# Antibody Fv design against a bacterial DUF4143 domain-containing protein

Target sequence: MVDQVIRILGARNEECFFWSTHAGAELDLLVIRGDHRIGFEIKRTTSPAITPSMRISLSDLNLKSIDVIHAGDKTFQLSEKIRAVALPNLLTDLKKLPKF

Starting Fv: VH: EVKLQQSGAELVKPGASVKLSCTASGFGSIIYLIHWVKQRPGQGLEWIGRIVVQLGITKYDPKFQGKATITVDMYSNIAYLRLTSLTSEDTAVYYCGRATLKGTSFLWGAGTTVTVSS VL: DIELTQSPSSVPVTLGESVSISCRSSTSLEEDNSPPLLYWFLQRPGQSPQLLIYYVSNRASGVSDRFSGSGSGTDFTLRISRVEAGDFGVYYCLQNQNGLPTFGSGTKLEIK

Here is the predicted structure of the unmutated complex.
């Protein structure tokens, strides 16, 4: 799963940071290119919700956004900086990282 | 068990600078935060600031901007607190604390006593 | 600039009694459907602080079930059941709701 996200973004290994080795509420992947800091959380649920970990991550890591990849069929905003991304829609809704 | 080691007590003169250290042991390469907290004799706890160890991102309470600088040496896994232009108001115990990003774990060091003698 | 005010500032307690400690925030800590980022610490005499409660009501690993946290909005409470000798010290609440942590004023629990 995480490998698919990295491939779609076109991210290099040195641009990727991993937080948790166990499923949970922590950020699964952080991708950094220049000043673009984007977090990814992968959930099995079909009804994702904002968690304390997401709020902490936005603040402590100075993230521009968090994409919560979920098992549902729709992509929608959870808040200004947090988006739920449907797994079936990864190729259409996940954009490659901007060039420098 | 994870245990934070802090540098030893400091006796310094007013106007000087001091650099305190905080070392974590027993963890692998997990991303975490190091917080610094001040406690004057007989008083409560004051948050100074923190650093995201792997990214070098810092944040300070406005009261400590210009007074405190937090850095980390990624090679040695040592976090530092530098205090400048010391006065009697800086006499305190300084604690470091290690937090996971989730904020569900917070491990404290034993503290470092700084005494500014005038 | 979130200020936390604890009450009482000191409370004498007999071993085996139960006690409640209050933490009041200058602004609401409610945001979305997630728990507030409010924490409780105990500092025993001569020791560094210890995390007891995170996210209002969750006990940290190894913390006795005699400790329970509750509250919402601006009012938060730590309850200690059947106080033991190891429970004496100063209790601090802390918030990190806005990414700028602040400690409460502290509540000293002492032997009656």
């Amino acid at each position: 799963m995480v490998d698919q996200v990295i491939r779609i973004l076109g991210a290099r290994n040195e641009e990727c940071f991993f937080w948790s080795t166990h499923a949970g509420a922590e950020l699964d992947l952080l991708v950094i290119r220049g000043d673009h800091r984007i977090g990814f959380e992968i959930k099995r649920t079909t009804s994702p919700a904002i968690t304390p970990s997401m709020r902490i991550s936005l603040s402590d890591l100075n993230l521009k956004s968090i994409d919560v990849i979920h098992a549902g069929d729709k992509t929608f905003q959870l808040s200004e900086k947090i988006r739920a991304v449907a797994l079936p829609n990864l190729l259409t809704d996940l954009k490659k990282l901007p060039k420098f | 068990e994870v245990k934070l080691q802090q540098s030893g007590a400091e006796l310094v003169k007013p106007g000087a600078s001091v650099k305190l250290s905080c070392t974590a042991s027993g963890f692998g390469s997990i991303i975490y935060l190091i917080h610094w907290v001040k406690q004057r004799p007989g008083q409560g706890l004051e948050w100074i600031g923190r650093i995201v160890v792997q990214l070098g991102i810092t944040k300070y309470d406005p009261k400590f901007q210009g007074k405190a600088t937090i850095t980390v040496d990624m090679y040695s896994n040592i976090a530092y607190l530098r205090l400048t232009s010391l006065t009697s108001e800086d006499t305190a115990v300084y604690y470091c604390g290690r937090a996971t990003l989730k904020g569900t774990s917070f491990l404290w060091g034993a503290g470092t006593t700084v005494t500014v003698s005038s | 600039d979130i200020e936390l005010t604890q009450s009482p500032s000191s409370v004498p307690v007999t071993l085996g009694e139960s006690v409640s400690i209050s933490c009041r925030s200058s602004t609401s800590l409610e945001e979305d459907n997630s728990p507030p980022l409010l924490y409780w610490f105990l500092q025993r005499p001569g020791q560094s602080p210890q995390l007891l409660i995170y996210y209002v009501s969750n006990r940290a690993s190894g913390v006795s079930d005699r400790f329970s946290g509750s509250g919402s909005g601006t009012d938060f409470t730590l309850r200690i059941s059947r106080v033991e000798a190891g429970d004496f010290g100063v209790y601090y609440c802390l918030q990190n709701q806005n990414g700028l942590p602040t400690f409460g004023s502290g509540t000293k629990l002492e032997i009656k």

All structures and effects described here were computed, and none was confirmed by experiment.

## LC CDR1 and the target helix

The first candidate changed the light chain (LC; HC is the heavy chain, each numbered sequentially) with LC Pro35 to Glu and LC Leu37 to Ile. Both original residues lay against target Pro52, and the leucine also met Ile56. The predicted effect on binding was favorable, and this design became the parent, the basis for further substitutions. LC Glu35 made a backbone hydrogen bond to target Arg55, while LC Ile37 rested against Arg55 and Ile56. Together they probably seated the loop better along the target helix.

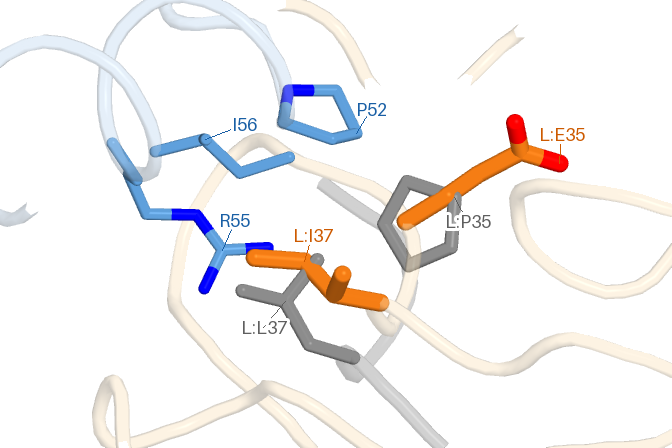
LC Leu37 to Ile and LC Pro35 to Glu, with old side chains in gray, new ones in orange, and target Pro52, Arg55 and Ile56 in blue. These views use one predicted model apiece and draw its polar contacts as dashes; the discussion ignores those that don't recur across predictions.

Next came LC Ser34 to Gly with LC Tyr39 to Met. The serine had contacted target Ile50, Thr51 and Pro52 and hydrogen-bonded to Arg55, whereas the tyrosine only grazed Ile56. This binder was predicted to underperform the parent by a wide margin. It could not be placed reliably on the target, so its contacts offered no explanation. Either the lost serine interactions or weaker structural support from LC position 39 could have been responsible.

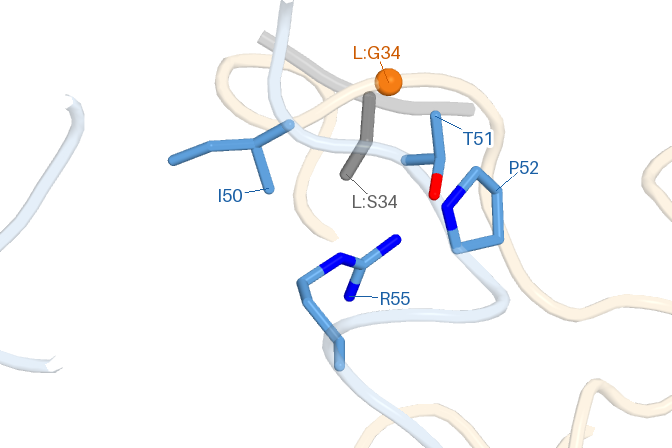
LC Ser34 to Gly, laid onto the parent's pose, with target Ile50, Thr51, Pro52 and Arg55.

HC Ile30 to Thr was paired with the reversion LC Glu35 to Pro. The isoleucine had brushed target Phe18, Trp19 and Ser20, and the glutamate held the backbone bond to Arg55. The modelled association seemed to hold, and the parent was retained. HC Thr30 stayed peripheral. LC Pro35 kept the backbone bond and regained target Pro52, which LC Ser34 lost. The bond therefore did not require glutamate, which suggested that LC Ile37 had mattered more in the first candidate.

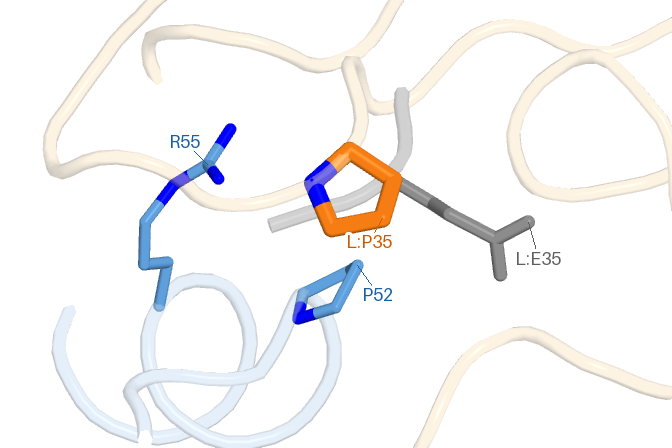
LC Glu35 to Pro beside target Pro52 and Arg55.

## The hydrophobic patch and the helix face

One candidate combined HC Ile57 to Lys, HC Lys102 to Leu and LC Ile37 to Tyr. HC Ile57 had touched target Leu61, and LC Ile37 had touched Arg55 and Ile56. HC Lys102 had lain against target Ser53 and formed salt bridges with Asp28 and Glu41. Predicted affinity was sharply reduced, and no dependable complex emerged. Plausible causes included a charge placed beside a leucine, the loss of the salt bridges, and a ring crowding the helix.

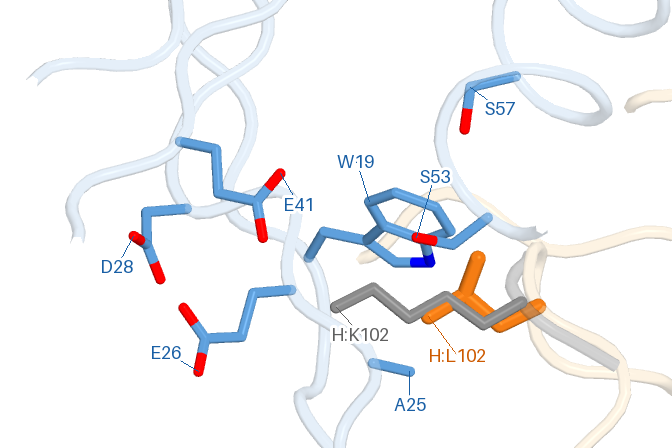
HC Lys102 to Leu among target residues including Glu26, Asp28, Glu41 and Ser53.

The following substitutions were HC Ile31 to Met, LC Glu31 to Val and LC Gln97 to Val. HC Ile31 had sat among target Phe17, Trp19, Leu30 and Leu61, with a main-chain hydrogen bond to Phe18. LC Glu31 had formed a salt bridge with target Arg55, which LC Gln97 scarcely reached. Computed binding was better than that of the parent, and all three were carried forward. HC Met31 contacted target Phe17 and Leu30, LC Val31 leaned on Arg55 without a charge pair, and LC Val97 remained marginal. These sparser contacts did not explain the gain.

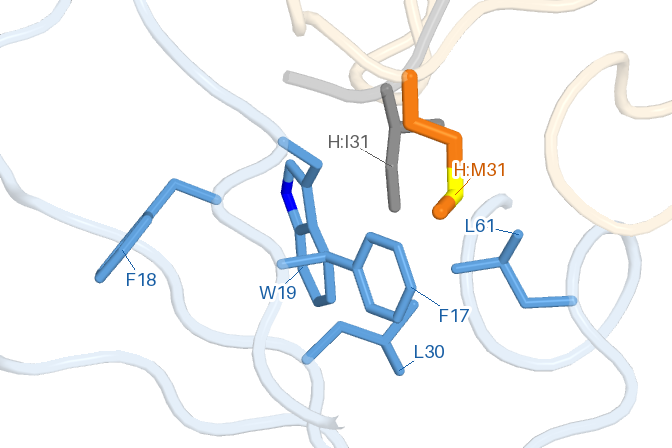
HC Ile31 to Met with target Phe17, Phe18, Trp19, Leu30 and Leu61.

The new parent received HC Ile30 to Trp, LC Val31 to Asn and LC Ser34 to Met. HC Ile30 had no consistent partner, LC Val31 touched target Arg55, and LC Ser34 hydrogen-bonded to Arg55 while lying along Ile50 to Pro52. The computed effect was unfavorable. The tryptophan only skimmed target Ser20, the asparagine still met Arg55, and HC Ile57 gained Arg37. The methionine kept the serine's neighbors but not its hydrogen bond, one possible cost among three simultaneous changes.

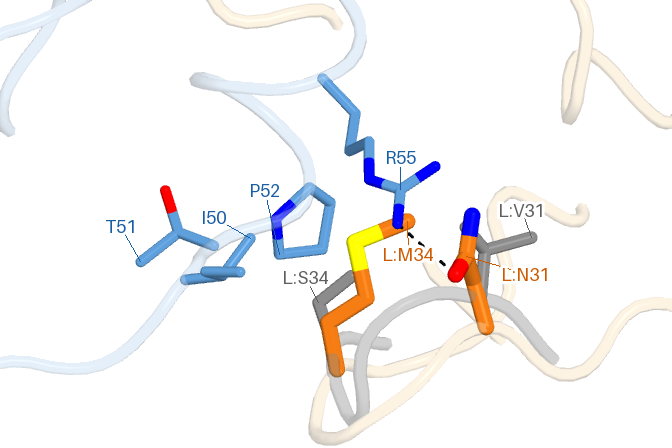
LC Ser34 to Met and LC Val31 to Asn near target Ile50, Thr51, Pro52 and Arg55.

HC Gly103 to Ser was tried with LC Tyr55 to Arg. The glycine had been just within reach of target Ile56, and the tyrosine had covered Pro52 and Ile56. The binder was expected to fall far short of the parent, and its position on the target was uncertain. A flat ring suits such a nonpolar surface, so replacing it with a flexible, charged group was a likely cause, although the glycine's loss may also have strained HC CDR3.

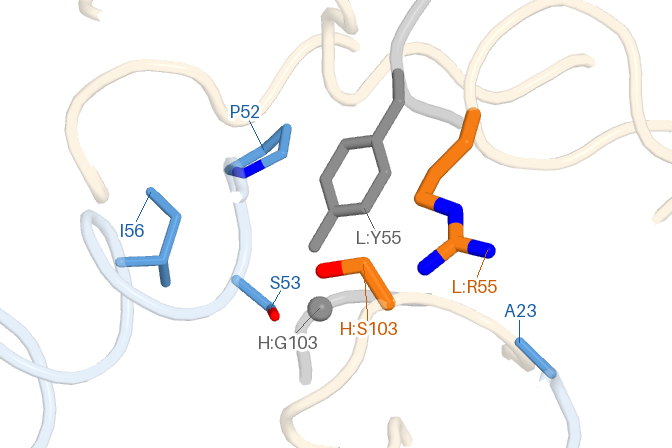
LC Tyr55 to Arg and HC Gly103 to Ser with target Ala23, Pro52, Ser53 and Ile56.

## Around target Arg55

Another candidate carried HC Ile30 to Asn, LC Val31 to Glu and LC Ile37 to Phe. HC Ile30 lacked a stable contact, LC Val31 met target Arg55, and LC Ile37 fitted against Pro52, Arg55 and Ile56. In the prediction, association seemed to deteriorate severely, leaving no trustworthy pose. Glutamate had been accommodated at LC position 31 earlier, so suspicion fell on the phenylalanine. Both candidates with a ring at LC position 37 had fared badly, consistent with limited room there, though neither isolated that change.

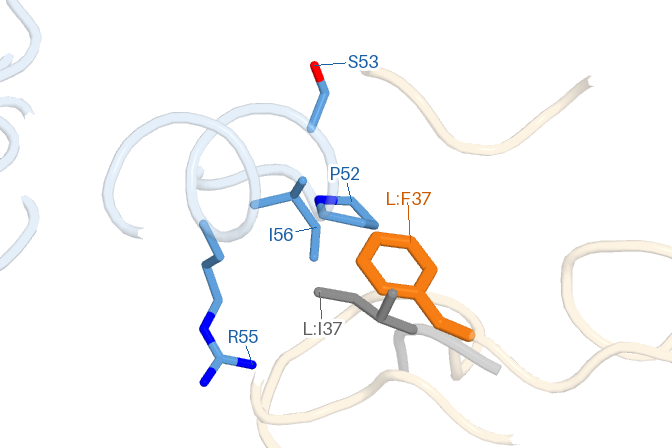
LC Ile37 to Phe beside target Pro52, Ser53, Arg55 and Ile56.

LC Val31 to Lys and LC Glu35 to Pro altered two neighbors of target Arg55, the first resting against it and the second bonded through the backbone. Predicted binding was on par with that of the parent, which stayed in place. Both interactions survived, and LC Pro35 again took over the target Pro52 contact from LC Ser34. Since even lysine was tolerated beside the arginine, charge at LC position 31 appeared to matter little.

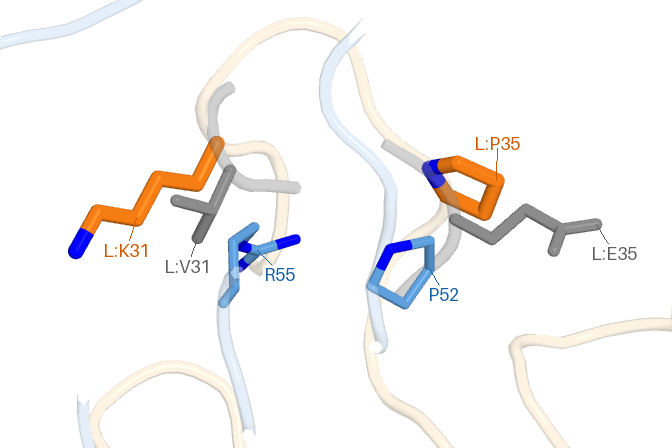
LC Glu35 to Pro and LC Val31 to Lys with target Pro52 and Arg55.

## Around target Ile56 and Asp60

HC Leu33 to Val came with HC Gly103 to Glu. The leucine had rested on target Asp60, and the glycine had lightly touched Ile56. The predicted effect was essentially null, and neither was kept. The shorter valine nearly lost Asp60, while HC Val52 gained it and LC Ser34 lost target Pro52. HC Glu103 lay against Ile56 but brought its negative charge near Asp60, so gains and losses may have cancelled.

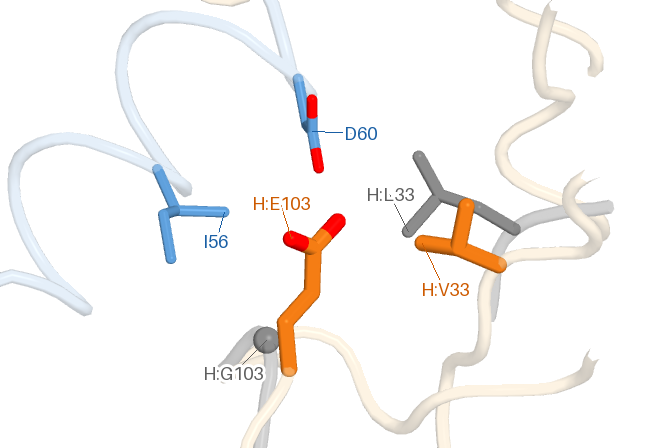
HC Gly103 to Glu and HC Leu33 to Val near target Ile56 and Asp60.

HC Leu33 to Glu was then combined with LC Gly99 to Val, replacing a contact with target Asp60 and a faint one with Ser59, respectively. This binder was predicted to underperform the parent greatly, and no reliable arrangement was found. An acid here could have repelled Asp60 or competed for its salt-bridge partner, HC Arg50. However, a nearby acid had been tolerated at HC position 103, and the valine might instead have distorted LC CDR3.

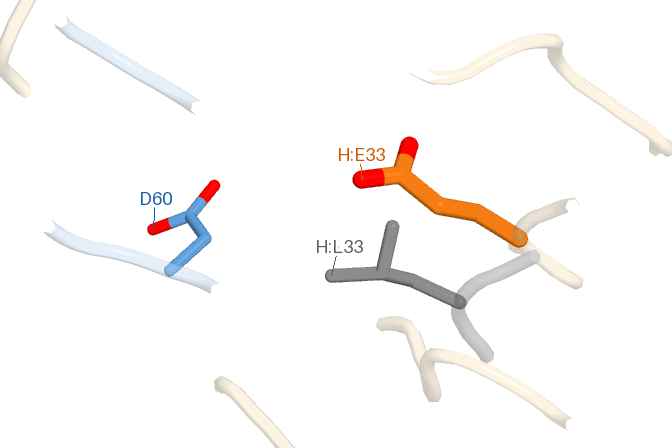
HC Leu33 to Glu beside target Asp60.

LC Ser34 to Gly returned, now with LC Tyr55 to Phe. The serine had engaged target Ile50 to Pro52 and Arg55, and the tyrosine Pro52 and Ile56. Modelled association appeared to hold steady, and the parent was unchanged. The phenylalanine preserved both contacts, suggesting that the hydroxyl was dispensable. The glycine only brushed target Ile50 and Arg55, while HC Ile57 gained Arg37. The serine's hydrogen bond thus seemed inessential, pointing to LC Tyr39 to Met as the likelier problem in the earlier pairing.

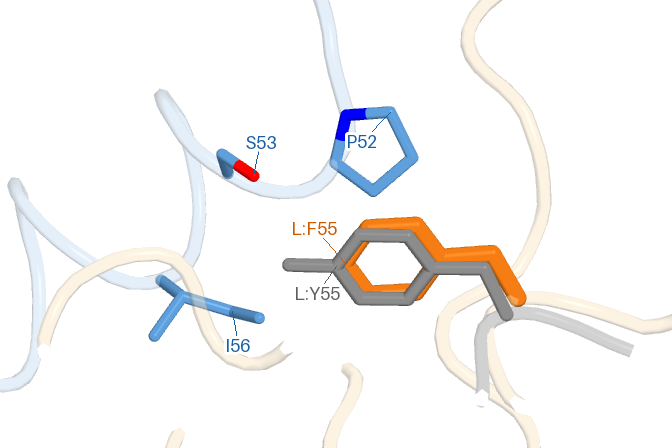
LC Tyr55 to Phe with target Pro52, Ser53 and Ile56.

HC Ile30 to Val and HC Leu33 to Phe changed one residue without a regular partner and one that touched target Asp60. Expected affinity was reduced. HC Val30 reached target Trp19, HC Phe33 met Ile56 and Asp60, HC Arg50 bonded to the Asp60 backbone, and HC Ile57 gained Arg37. Against these additions, HC Lys102 lost target Ser53. The larger ring may have displaced HC CDR3, but the contacts gave no clear reason.

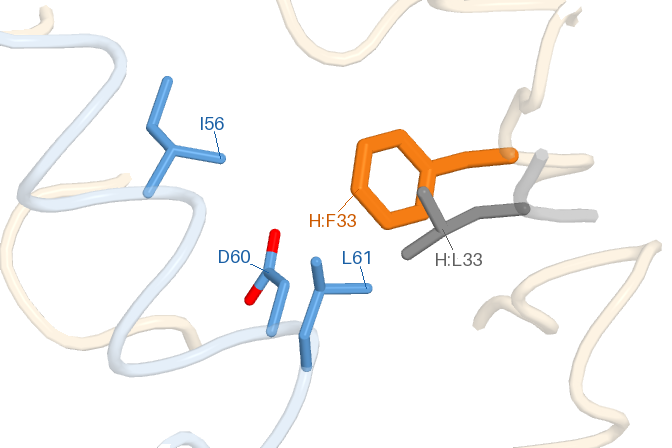
HC Leu33 to Phe near target Ile56, Asp60 and Leu61.

## HC CDR3 and the target strands

HC Leu101 to Tyr was paired with LC Asp32 to Trp. The leucine had contacted target Trp19 and Leu61, and the aspartate Ile50. Computed binding was far worse than that of the parent. The tyrosine kept Trp19 and hydrogen-bonded to target Asp28, but gave up Leu61, which HC Met31 picked up. The tryptophan touched target Ser79 and made a backbone bond to Arg55, while LC Ser34 and LC Ile37 lost interactions with that arginine. Added bulk probably disturbed the fit at one or both sites.

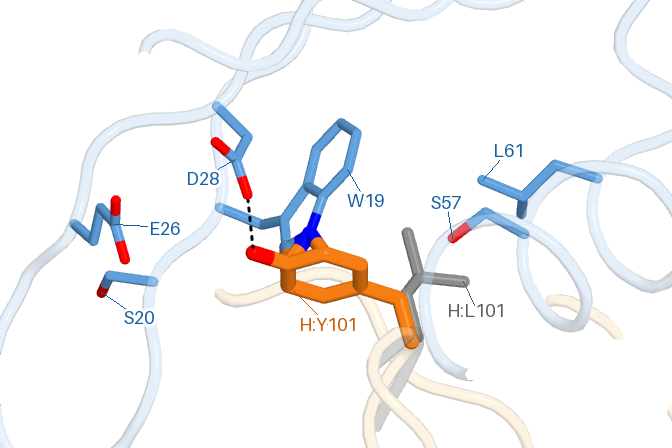
HC Leu101 to Tyr among target residues including Trp19, Asp28 and Leu61.

HC Ser29 to Leu and HC Thr100 to Asn replaced two residues with no persistent target contact. The predicted effect was strongly favorable, and both were kept. HC Leu29 still had no steady partner, but HC Asn100 lay against target Glu26 and hydrogen-bonded to it. HC Met31, Tyr32 and Val52 also gained target Ser20, Thr21 and Asp60, respectively. An amide is a good hydrogen-bond donor for glutamate, making the asparagine the likelier contributor, though an indirect effect of the leucine was not excluded.

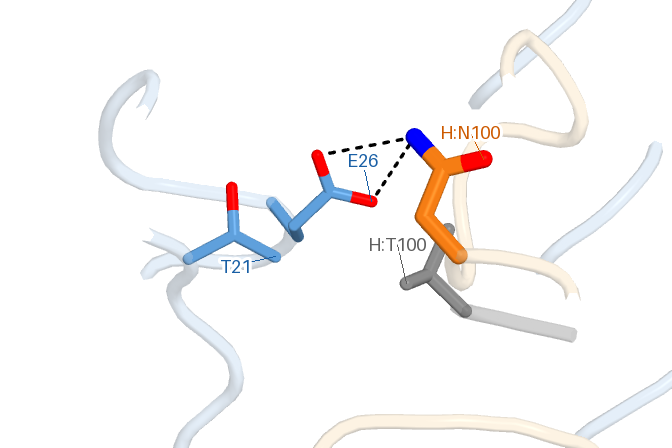
HC Thr100 to Asn with target Thr21 and Glu26.

## The whole interface

That candidate was the best overall, with a confidently modelled interface and far better predicted binding than the start. It carried Leu29, Met31 and Asn100 in the HC, and Val31, Glu35, Ile37 and Val97 in the LC.

Final Fv: VH: EVKLQQSGAELVKPGASVKLSCTASGFGLIMYLIHWVKQRPGQGLEWIGRIVVQLGITKYDPKFQGKATITVDMYSNIAYLRLTSLTSEDTAVYYCGRANLKGTSFLWGAGTTVTVSS VL: DIELTQSPSSVPVTLGESVSISCRSSTSLEVDNSEPILYWFLQRPGQSPQLLIYYVSNRASGVSDRFSGSGSGTDFTLRISRVEAGDFGVYYCLQNVNGLPTFGSGTKLEIK

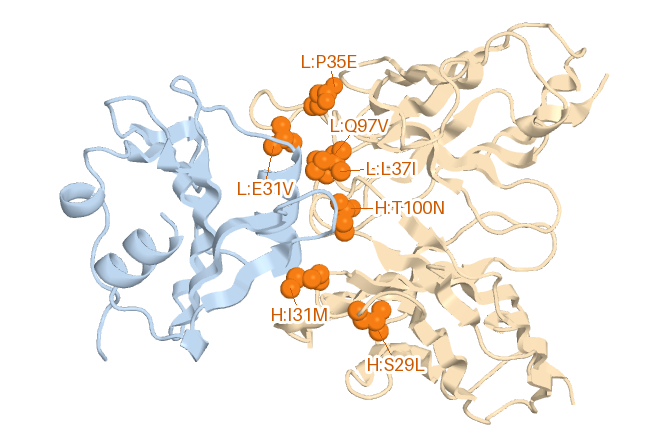
The final complex, with the target in pale blue, the binder in pale orange, and side chains that differ from the start as orange spheres.

The predictions favored largely nonpolar coverage of target Phe17, Trp19 and Leu61 by HC Met31, Val52, Leu55, Ile57 and Leu101, joined by HC Gln54 with its bond to the target Phe18 backbone. The target's acids took polar partners: HC Arg50 for Asp60, and HC Asn100 with backbone bonds from HC Leu101 and Lys102 for Glu26. Along target Pro52, Arg55 and Ile56, the preferred arrangement had a compact branched residue at LC position 37 and an aromatic ring at LC position 55, while LC positions 31 and 35 accepted varied side chains.

The predictions disfavored candidates with rings at LC position 37, arginine at LC position 55, glutamate or phenylalanine at HC position 33, or bulky aromatics at HC position 101 and LC position 32. The same held for those replacing LC Tyr39, or HC Ile57 and Lys102. Each of these substitutions came with others, so the individual cautions remained inferences.